Client: The target is mitochondrial cytochrome c oxidase assembly factor 4 homolog, from Protostomia.

Target sequence: MAAPMGHDRSRKPVSDNDDEDDDLVDKRLKEMGCMDKHLAVQDCMFDTKDWRKCQEQVKAFKACVENYEKQKKKT

Starting nanobody, numbered sequentially along the chain: EVQLVESGGGLVQPGGSLTLSCAASGFTIKDFPLAWYRQAPGKKRELVAYIIDEYMASYMKSVKGRFTISRDNAKNSVYLQMNSLRAEDTAVYYCAAFNFTTDEDYWGQGTLVTVSS

This is the structural model for those sequences.
Amino acid sequence: MAAPMGHDRSRKPVSDNDDEDDDLVDKRLKEMGCMDKHLAVQDCMFDTKDWRKCQEQVKAFKACVENYEKQKKKT
Amino acid sequence: EVQLVESGGGLVQPGGSLTLSCAASGFTIKDFPLAWYRQAPGKKRELVAYIIDEYMASYMKSVKGRFTISRDNAKNSVYLQMNSLRAEDTAVYYCAAFNFTTDEDYWGQGTLVTVSS
Repeated sequence: MAAPMGHDRSRKPVSDNDDEDDDLVDKRLKEMGCMDKHLAVQDCMFDTKDWRKCQEQVKAFKACVENYEKQKKKT
Repeated sequence: EVQLVESGGGLVQPGGSLTLSCAASGFTIKDFPLAWYRQAPGKKRELVAYIIDEYMASYMKSVKGRFTISRDNAKNSVYLQMNSLRAEDTAVYYCAAFNFTTDEDYWGQGTLVTVSS
């Protein structure tokens, strides 16, 4: 029972946004599970331009990255 | 004493490139969030790029794809590679580091970048 040609590219939504053109860095952050924390730092920093106001966001991002690094080393 | 010293600014034509350098002394940059800011005459200072650790940097939308922030822990320095420069990139560029333990930020004196034909 062969599946028909296993592709569904014929269903791509109509989109003209540059947002779908992610770079490799953003994809790596998503794979680490830290993209939301990176975006939180970015939003805070560009809104306030002041690291002091963004300490919790930065600490959360650093903790996420450190946890990923520790999991890699334990394997 | 903590110091940040920028260099590499100058006059460049549109479409050109410059590399800004920021040498740190009195602390080890590896453990600190680092950023480049810029301020054009008559405008508010804006965040250009920051780097937190070796995994990720972030950029303002108008420079993404053209500027790259990096750091060299062995030289205790942070860099901003600026390509495809435009007139609107003209500004004094500042290097900054943030010490969340002491709640202090450290700033360089700035280096002027002028993009003009």

Consultant: Every structure and binding outcome here is computed, and none is measured.

Client: Taking the starting nanobody as the reference, is D31R with Y50N, E54R and Y55L deleterious to binding?

Consultant: Yes, this step is predicted to be deleterious. It reverses two charges and removes two CDR2 aromatic rings, but neither design docks reliably, so contacts cannot explain the result.

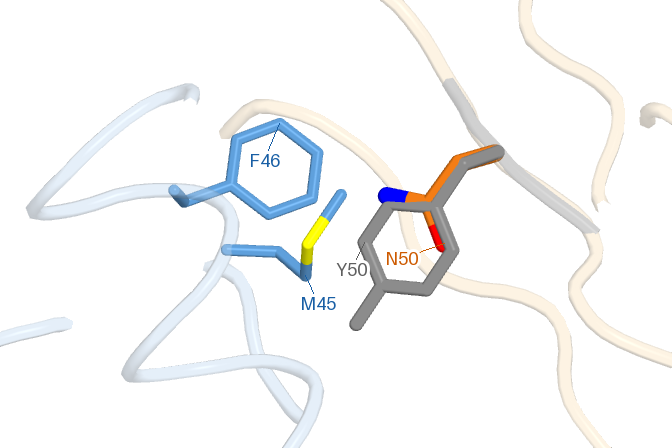
Y50N near target M45 and F46, with the old binder laid onto the new pose, the old side chain gray, the new one orange and target residues blue. Here and below, any dashes link polar atoms that lie close in one sampled model; a bond that most other predictions lack is treated as absent in the text.

Client: Does D103W with D105H enhance affinity?

Consultant: No, predicted affinity is comparable. Replacing these CDR3 acids with rings still gives no dependable binding mode, and the reference stays.

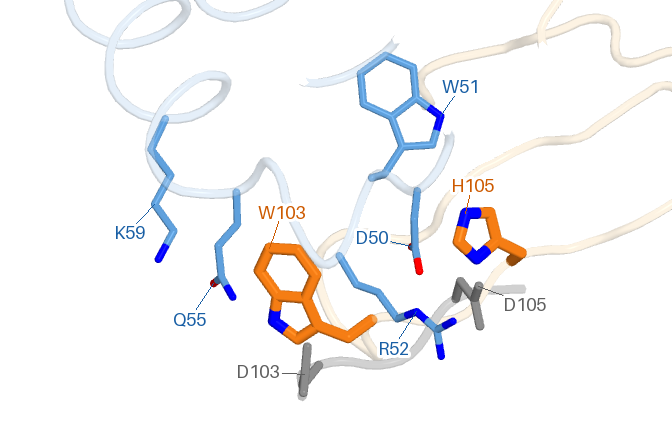
D103W and D105H with target D50, W51, R52, Q55 and K59.

Client: Would P33F, M56Y, Y59W and F98I make a stronger or weaker binder?

Consultant: Neither, in the prediction. Despite edits in all three CDRs, the binder's placement remains uncertain, so none is kept.

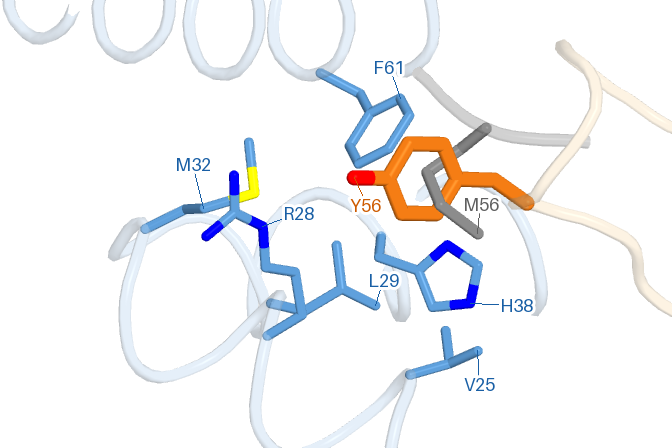
M56Y with target residues including L29, M32, H38 and F61.

Client: With M56S and F98Y, would the binder hold on more firmly?

Consultant: Yes, more firmly as modelled, and this becomes the reference. A credible complex now appears. In CDR2, the small S56 hydrogen-bonds to target H38 and rests against target F61. In CDR3, Y98 lies against target W51, R52 and Q55 and hydrogen-bonds to Q55. Both new hydroxyls may help fix the orientation, but their effects cannot be separated.

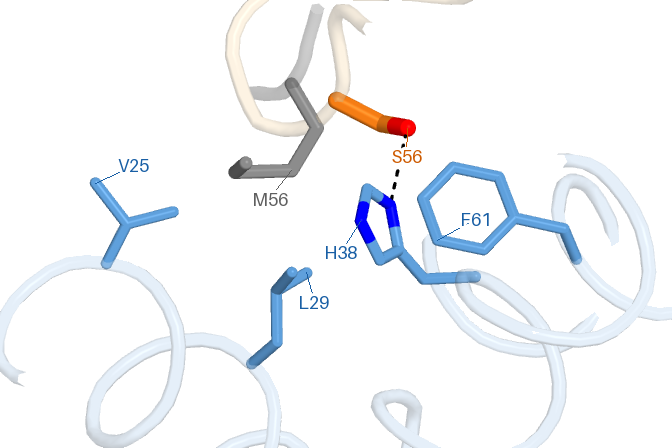
M56S with target V25, L29, H38 and F61.

Client: How does P33F with S58N fare against the reference?

Consultant: It is predicted to fare worse. In CDR1, F33 adds target M45 to the proline's contact with W51. In CDR2, N58 keeps the hydrogen bond to target Q42 and adds one to H38. However, binder Y50 loses target W51, so the larger side chains may disturb existing packing.

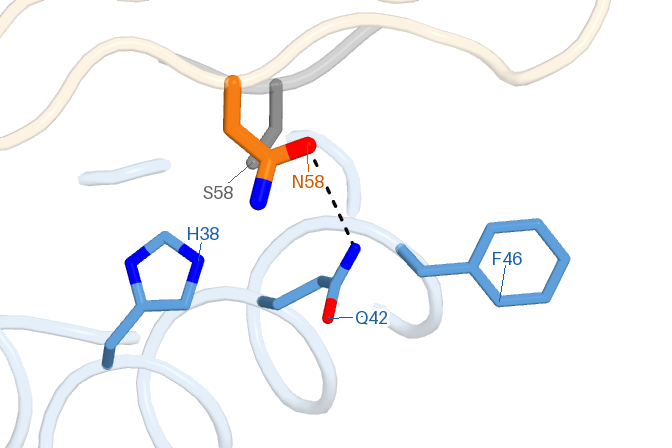
S58N with target H38, Q42 and F46.

Client: Should I52L with D105E count as a gain of binding?

Consultant: Yes, a predicted gain, and both edits carry forward. In CDR2, L52 keeps target F61 and trades V41 for W51. In CDR3, E105 retains the salt bridge to target R52, though it approaches the like-charged target D50. Binder Y50, M60 and D103 gain packing against target Q42, F46 and R52 respectively, suggesting that these conservative edits improve the overall fit.

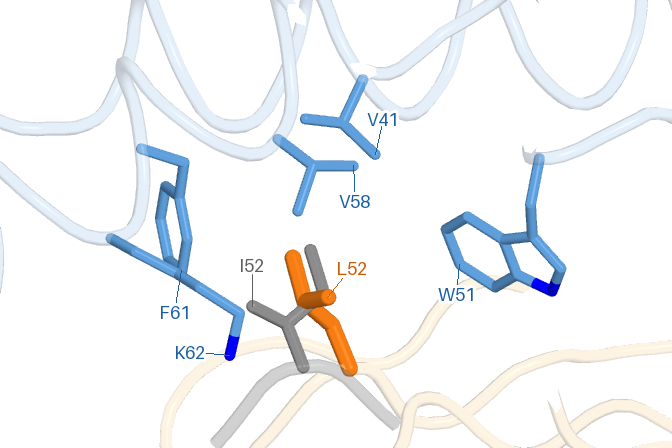
I52L with target V41, W51, V58, F61 and K62.

Client: Is Y50F with D103L deleterious?

Consultant: Yes, according to the prediction. F50 keeps the ring's packing but loses the hydrogen bond to target Q42's backbone. L103 only grazes target R52, where the aspartate sits closely, and binder Y98 loses its bond to target Q55. The lost polar interactions probably matter, though neither edit is isolated.

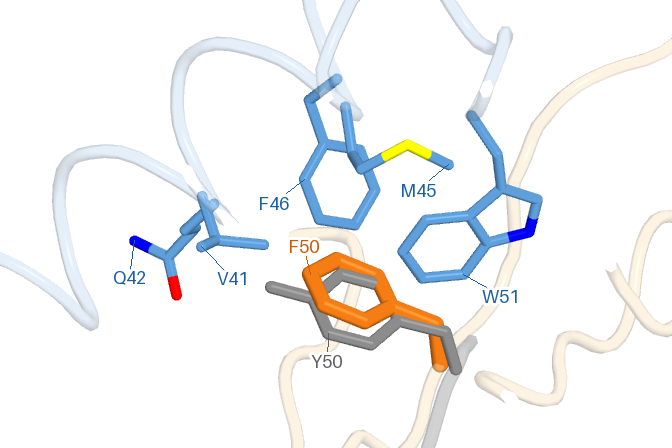
Y50F with target V41, Q42, M45, F46 and W51.

Client: Does S56L with Y98F show enhanced affinity?

Consultant: No, predicted affinity is greatly diminished, and the binder no longer docks convincingly. The hydroxyls that bond to target H38 and Q55 are both gone, which supports the idea that at least one helps anchor the complex.

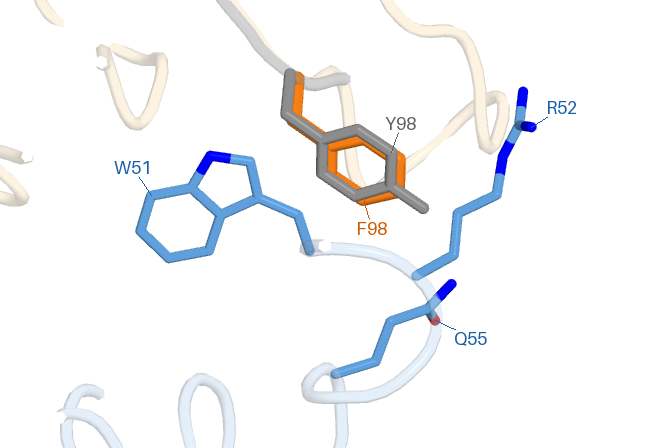
Y98F with target W51, R52 and Q55.

Client: Would you call S56L with Y98I stronger or weaker?

Consultant: Much weaker, as computed. The same hydrogen-bonding groups disappear, again leaving no reliable placement. Because this step and the previous one share S56L, position 98 cannot take the blame alone.

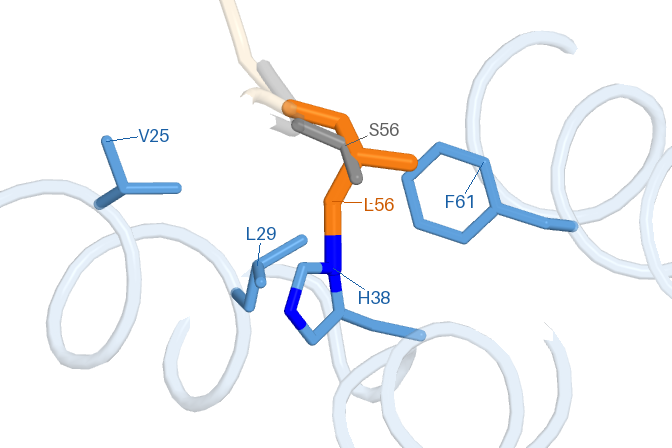
S56L with target V25, L29, H38 and F61.

Client: Would F32Y with Y98L grip the target more firmly?

Consultant: Yes, the modelled grip is firmer, making this the reference. Position 32 in CDR1 makes no lasting contact before or after. L98 keeps target W51 but gives up R52 and Q55, and binder P33, Y37 and Y50 also lose contacts. In exchange, binder F100 settles against target M45 and C54, and its backbone bonds to target Q55. That CDR3 rearrangement may outweigh the losses.

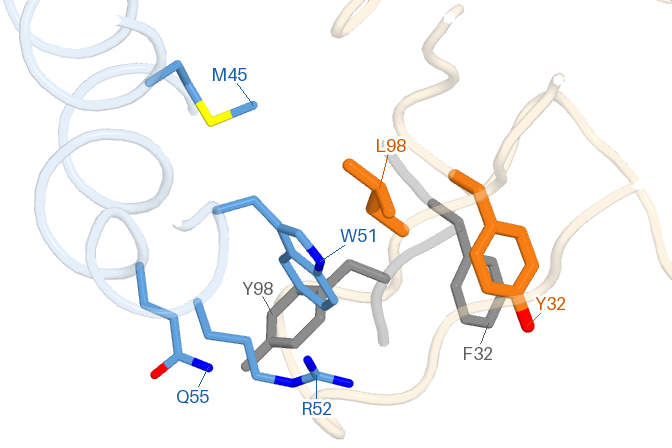
Y98L and F32Y with target M45, W51, R52 and Q55.

Client: How does L98F with T101S compare?

Consultant: It fares worse in the prediction. F98 reaches target R52 as well as W51, while CDR3 position 101 stays off the interface. The binder shifts and regains some earlier contacts, but its F100 loses the new packing and backbone bond, plausibly the greater cost.

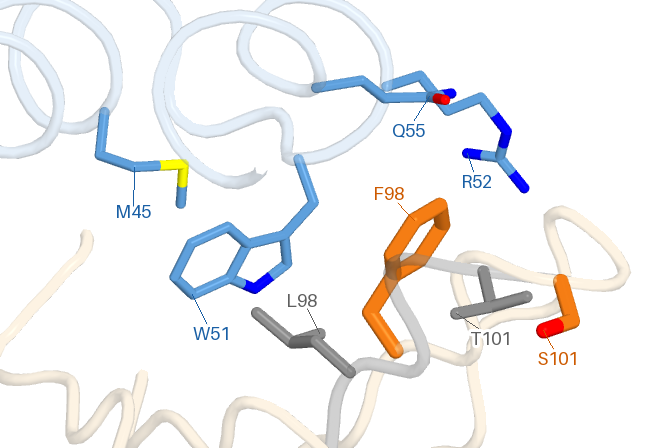
L98F and T101S with target M45, W51, R52 and Q55.

Client: Do P33S, L34V, D53N and L98Y together make a gain-of-binding variant?

Consultant: Yes, it is predicted to gain binding and becomes the reference. The binder shifts, and Y98 recovers target R52 and the bond to Q55. In CDR1, S33 and A35 now meet target W51, which V34 just brushes. Framework Y37 and L47 engage target K49. In CDR2, N53 gives up a salt bridge to target K62 and most contact with F61, but binder E54 escapes the like-charged target E69. Better enclosure of target W51 may contribute, though no single edit earns the credit.

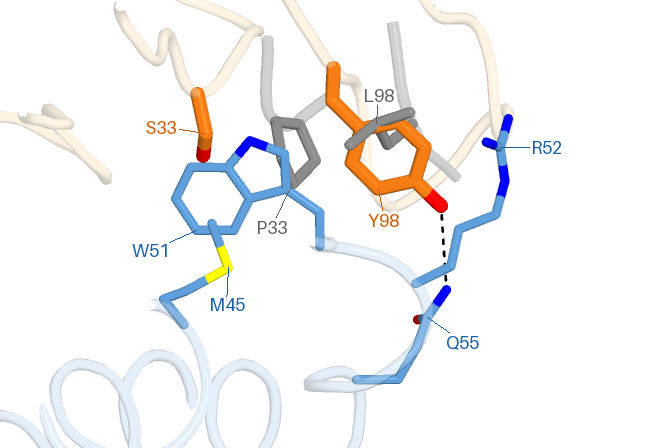
L98Y and P33S with target M45, W51, R52 and Q55.

Client: Is S33G with Y50Q harmful to binding?

Consultant: Yes, the predicted harm is large. G33 nearly lets go of target W51. Q50 keeps target M45 and W51 but loses V41, F46 and the Q42 backbone bond. A flexible amide probably covers this hydrophobic patch less well than a ring.

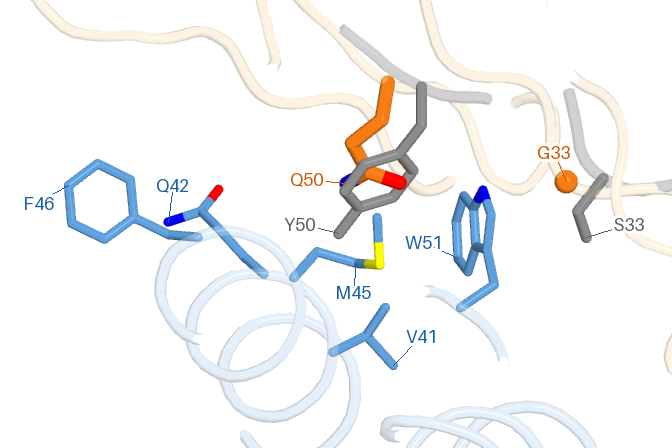
Y50Q and S33G with target V41, Q42, M45, F46 and W51.

Client: Does Y55H with Y98F raise affinity over the reference?

Consultant: No, computed affinity falls sharply. In CDR2, H55 retains target M32 and V65 but loses R28, F61 and the hydrogen bond to E69, perhaps through shorter reach. F98 loses the bond to target Q55, and binder D103 bonds there instead, leaving its salt bridge with target R52.

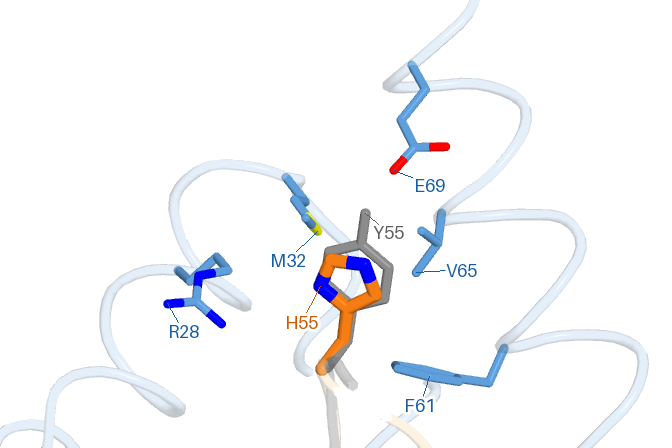
Y55H with target R28, M32, F61, V65 and E69.

Client: Would V34I, Y50D, A57D and Y98V give a stronger or weaker binder?

Consultant: Far weaker by prediction, with no trustworthy complex. Binder positions 34 and 57 have only marginal contacts beforehand, so the likelier cause is losing both tyrosines and putting a charge against the target's hydrophobic patch.

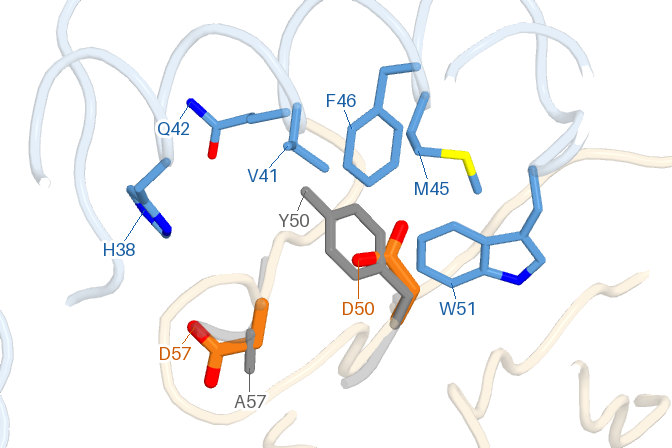
Y50D and A57D laid onto the earlier design's pose, with target H38, V41, Q42, M45, F46 and W51.

Client: With S58W and Y98D, would the hold be firmer?

Consultant: No, the expected hold is far looser, and docking becomes uncertain. Tryptophan may crowd the spot where binder S58 bonds to target Q42. Aspartate offers no ring to lie against target W51, even with the positive R52 nearby.

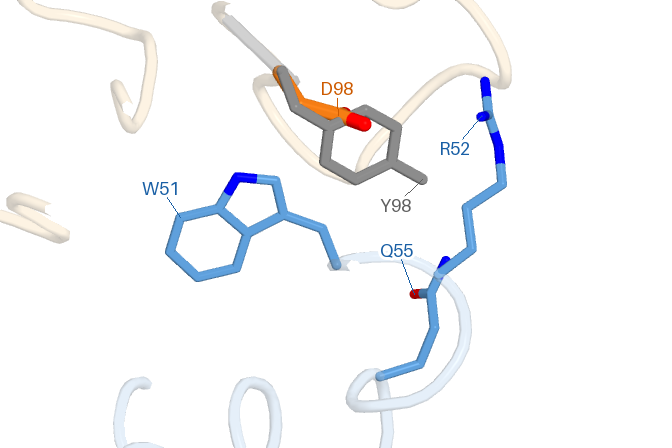
Y98D laid onto the earlier design's pose, with target W51, R52 and Q55.

Client: How does L52V with Y59P fare?

Consultant: Far worse, as modelled. The shorter V52 keeps target F61 and meets K62, but loses W51 and V58. Binder position 59 only skims target F46 either way, though proline could distort the CDR2 strand. The binder shifts, and its framework Y37 and L47 lose contacts.

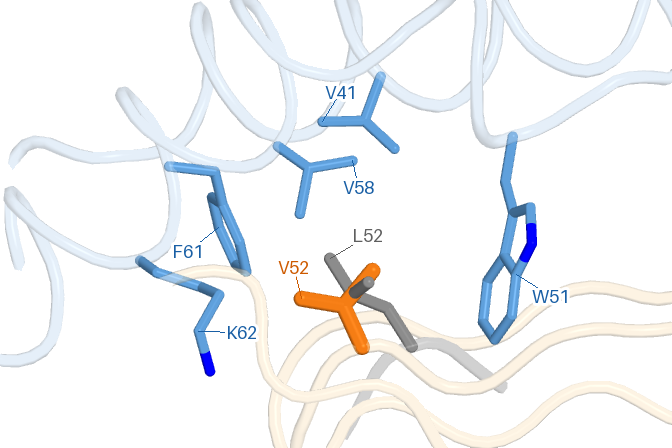
L52V with target V41, W51, V58, F61 and K62.

Client: Should Y50I with Y98R be considered a gain of binding?

Consultant: No, it is a large predicted loss. I50 keeps target M45 and W51 but loses V41, F46 and the Q42 backbone bond. R98 stays against target W51, loses the Q55 bond and brings a positive charge beside target R52. Reduced coverage and repulsion may both contribute.

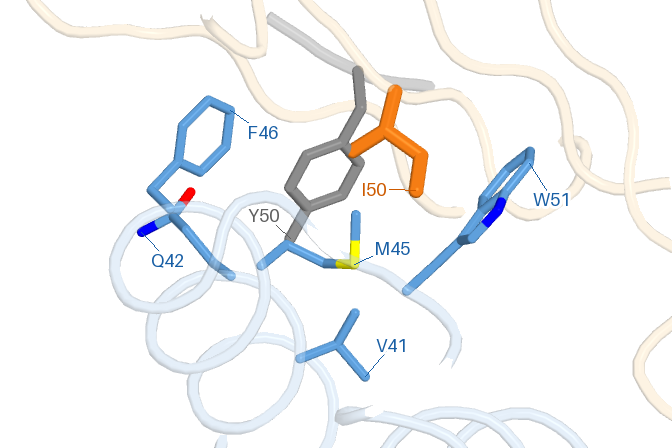
Y50I with target V41, Q42, M45, F46 and W51.

Client: Which design is best overall?

Consultant: The one carrying F32Y, P33S, L34V, I52L, D53N, M56S, F98Y and D105E. It has a confidently modelled interface and is predicted to bind far better than the start.

Its sequence: EVQLVESGGGLVQPGGSLTLSCAASGFTIKDYSVAWYRQAPGKKRELVAYILNEYSASYMKSVKGRFTISRDNAKNSVYLQMNSLRAEDTAVYYCAAYNFTTDEEYWGQGTLVTVSS

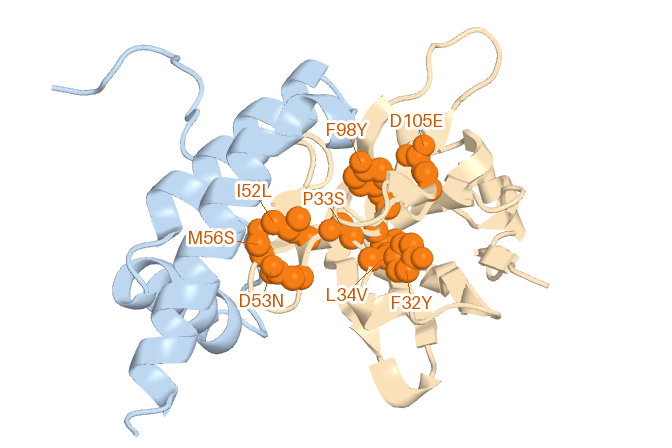
The final complex, with the target pale blue, the binder pale orange and side chains that differ from the start as orange spheres.

Client: What does this target want from a binder?

Consultant: The predictions favor covering its hydrophobic helical surface while hydrogen-bonding at the edges. Binder Y50 does both, spanning target V41, M45, F46 and W51 and bonding to Q42's backbone. Binder Y55 does likewise across target M32, F61 and V65, with a bond to E69. Binder S33, L52, Y98 and F100 gather around target W51. Tyrosine at 98 also bonds to target Q55, although leucine works in one background where binder F100 supplies that bond.

They also favor small serines at binder 56 and 58 for target H38 and Q42, acids at 103 and 105 for target R52, and framework Y37 and L47 against target K49.

Since the edits come in groups, the cautions are inferences: avoid replacing the binder's tyrosines at 50 and 55, enlarging 56 or 58, shortening 52, putting proline at 59 or placing either charge at 98.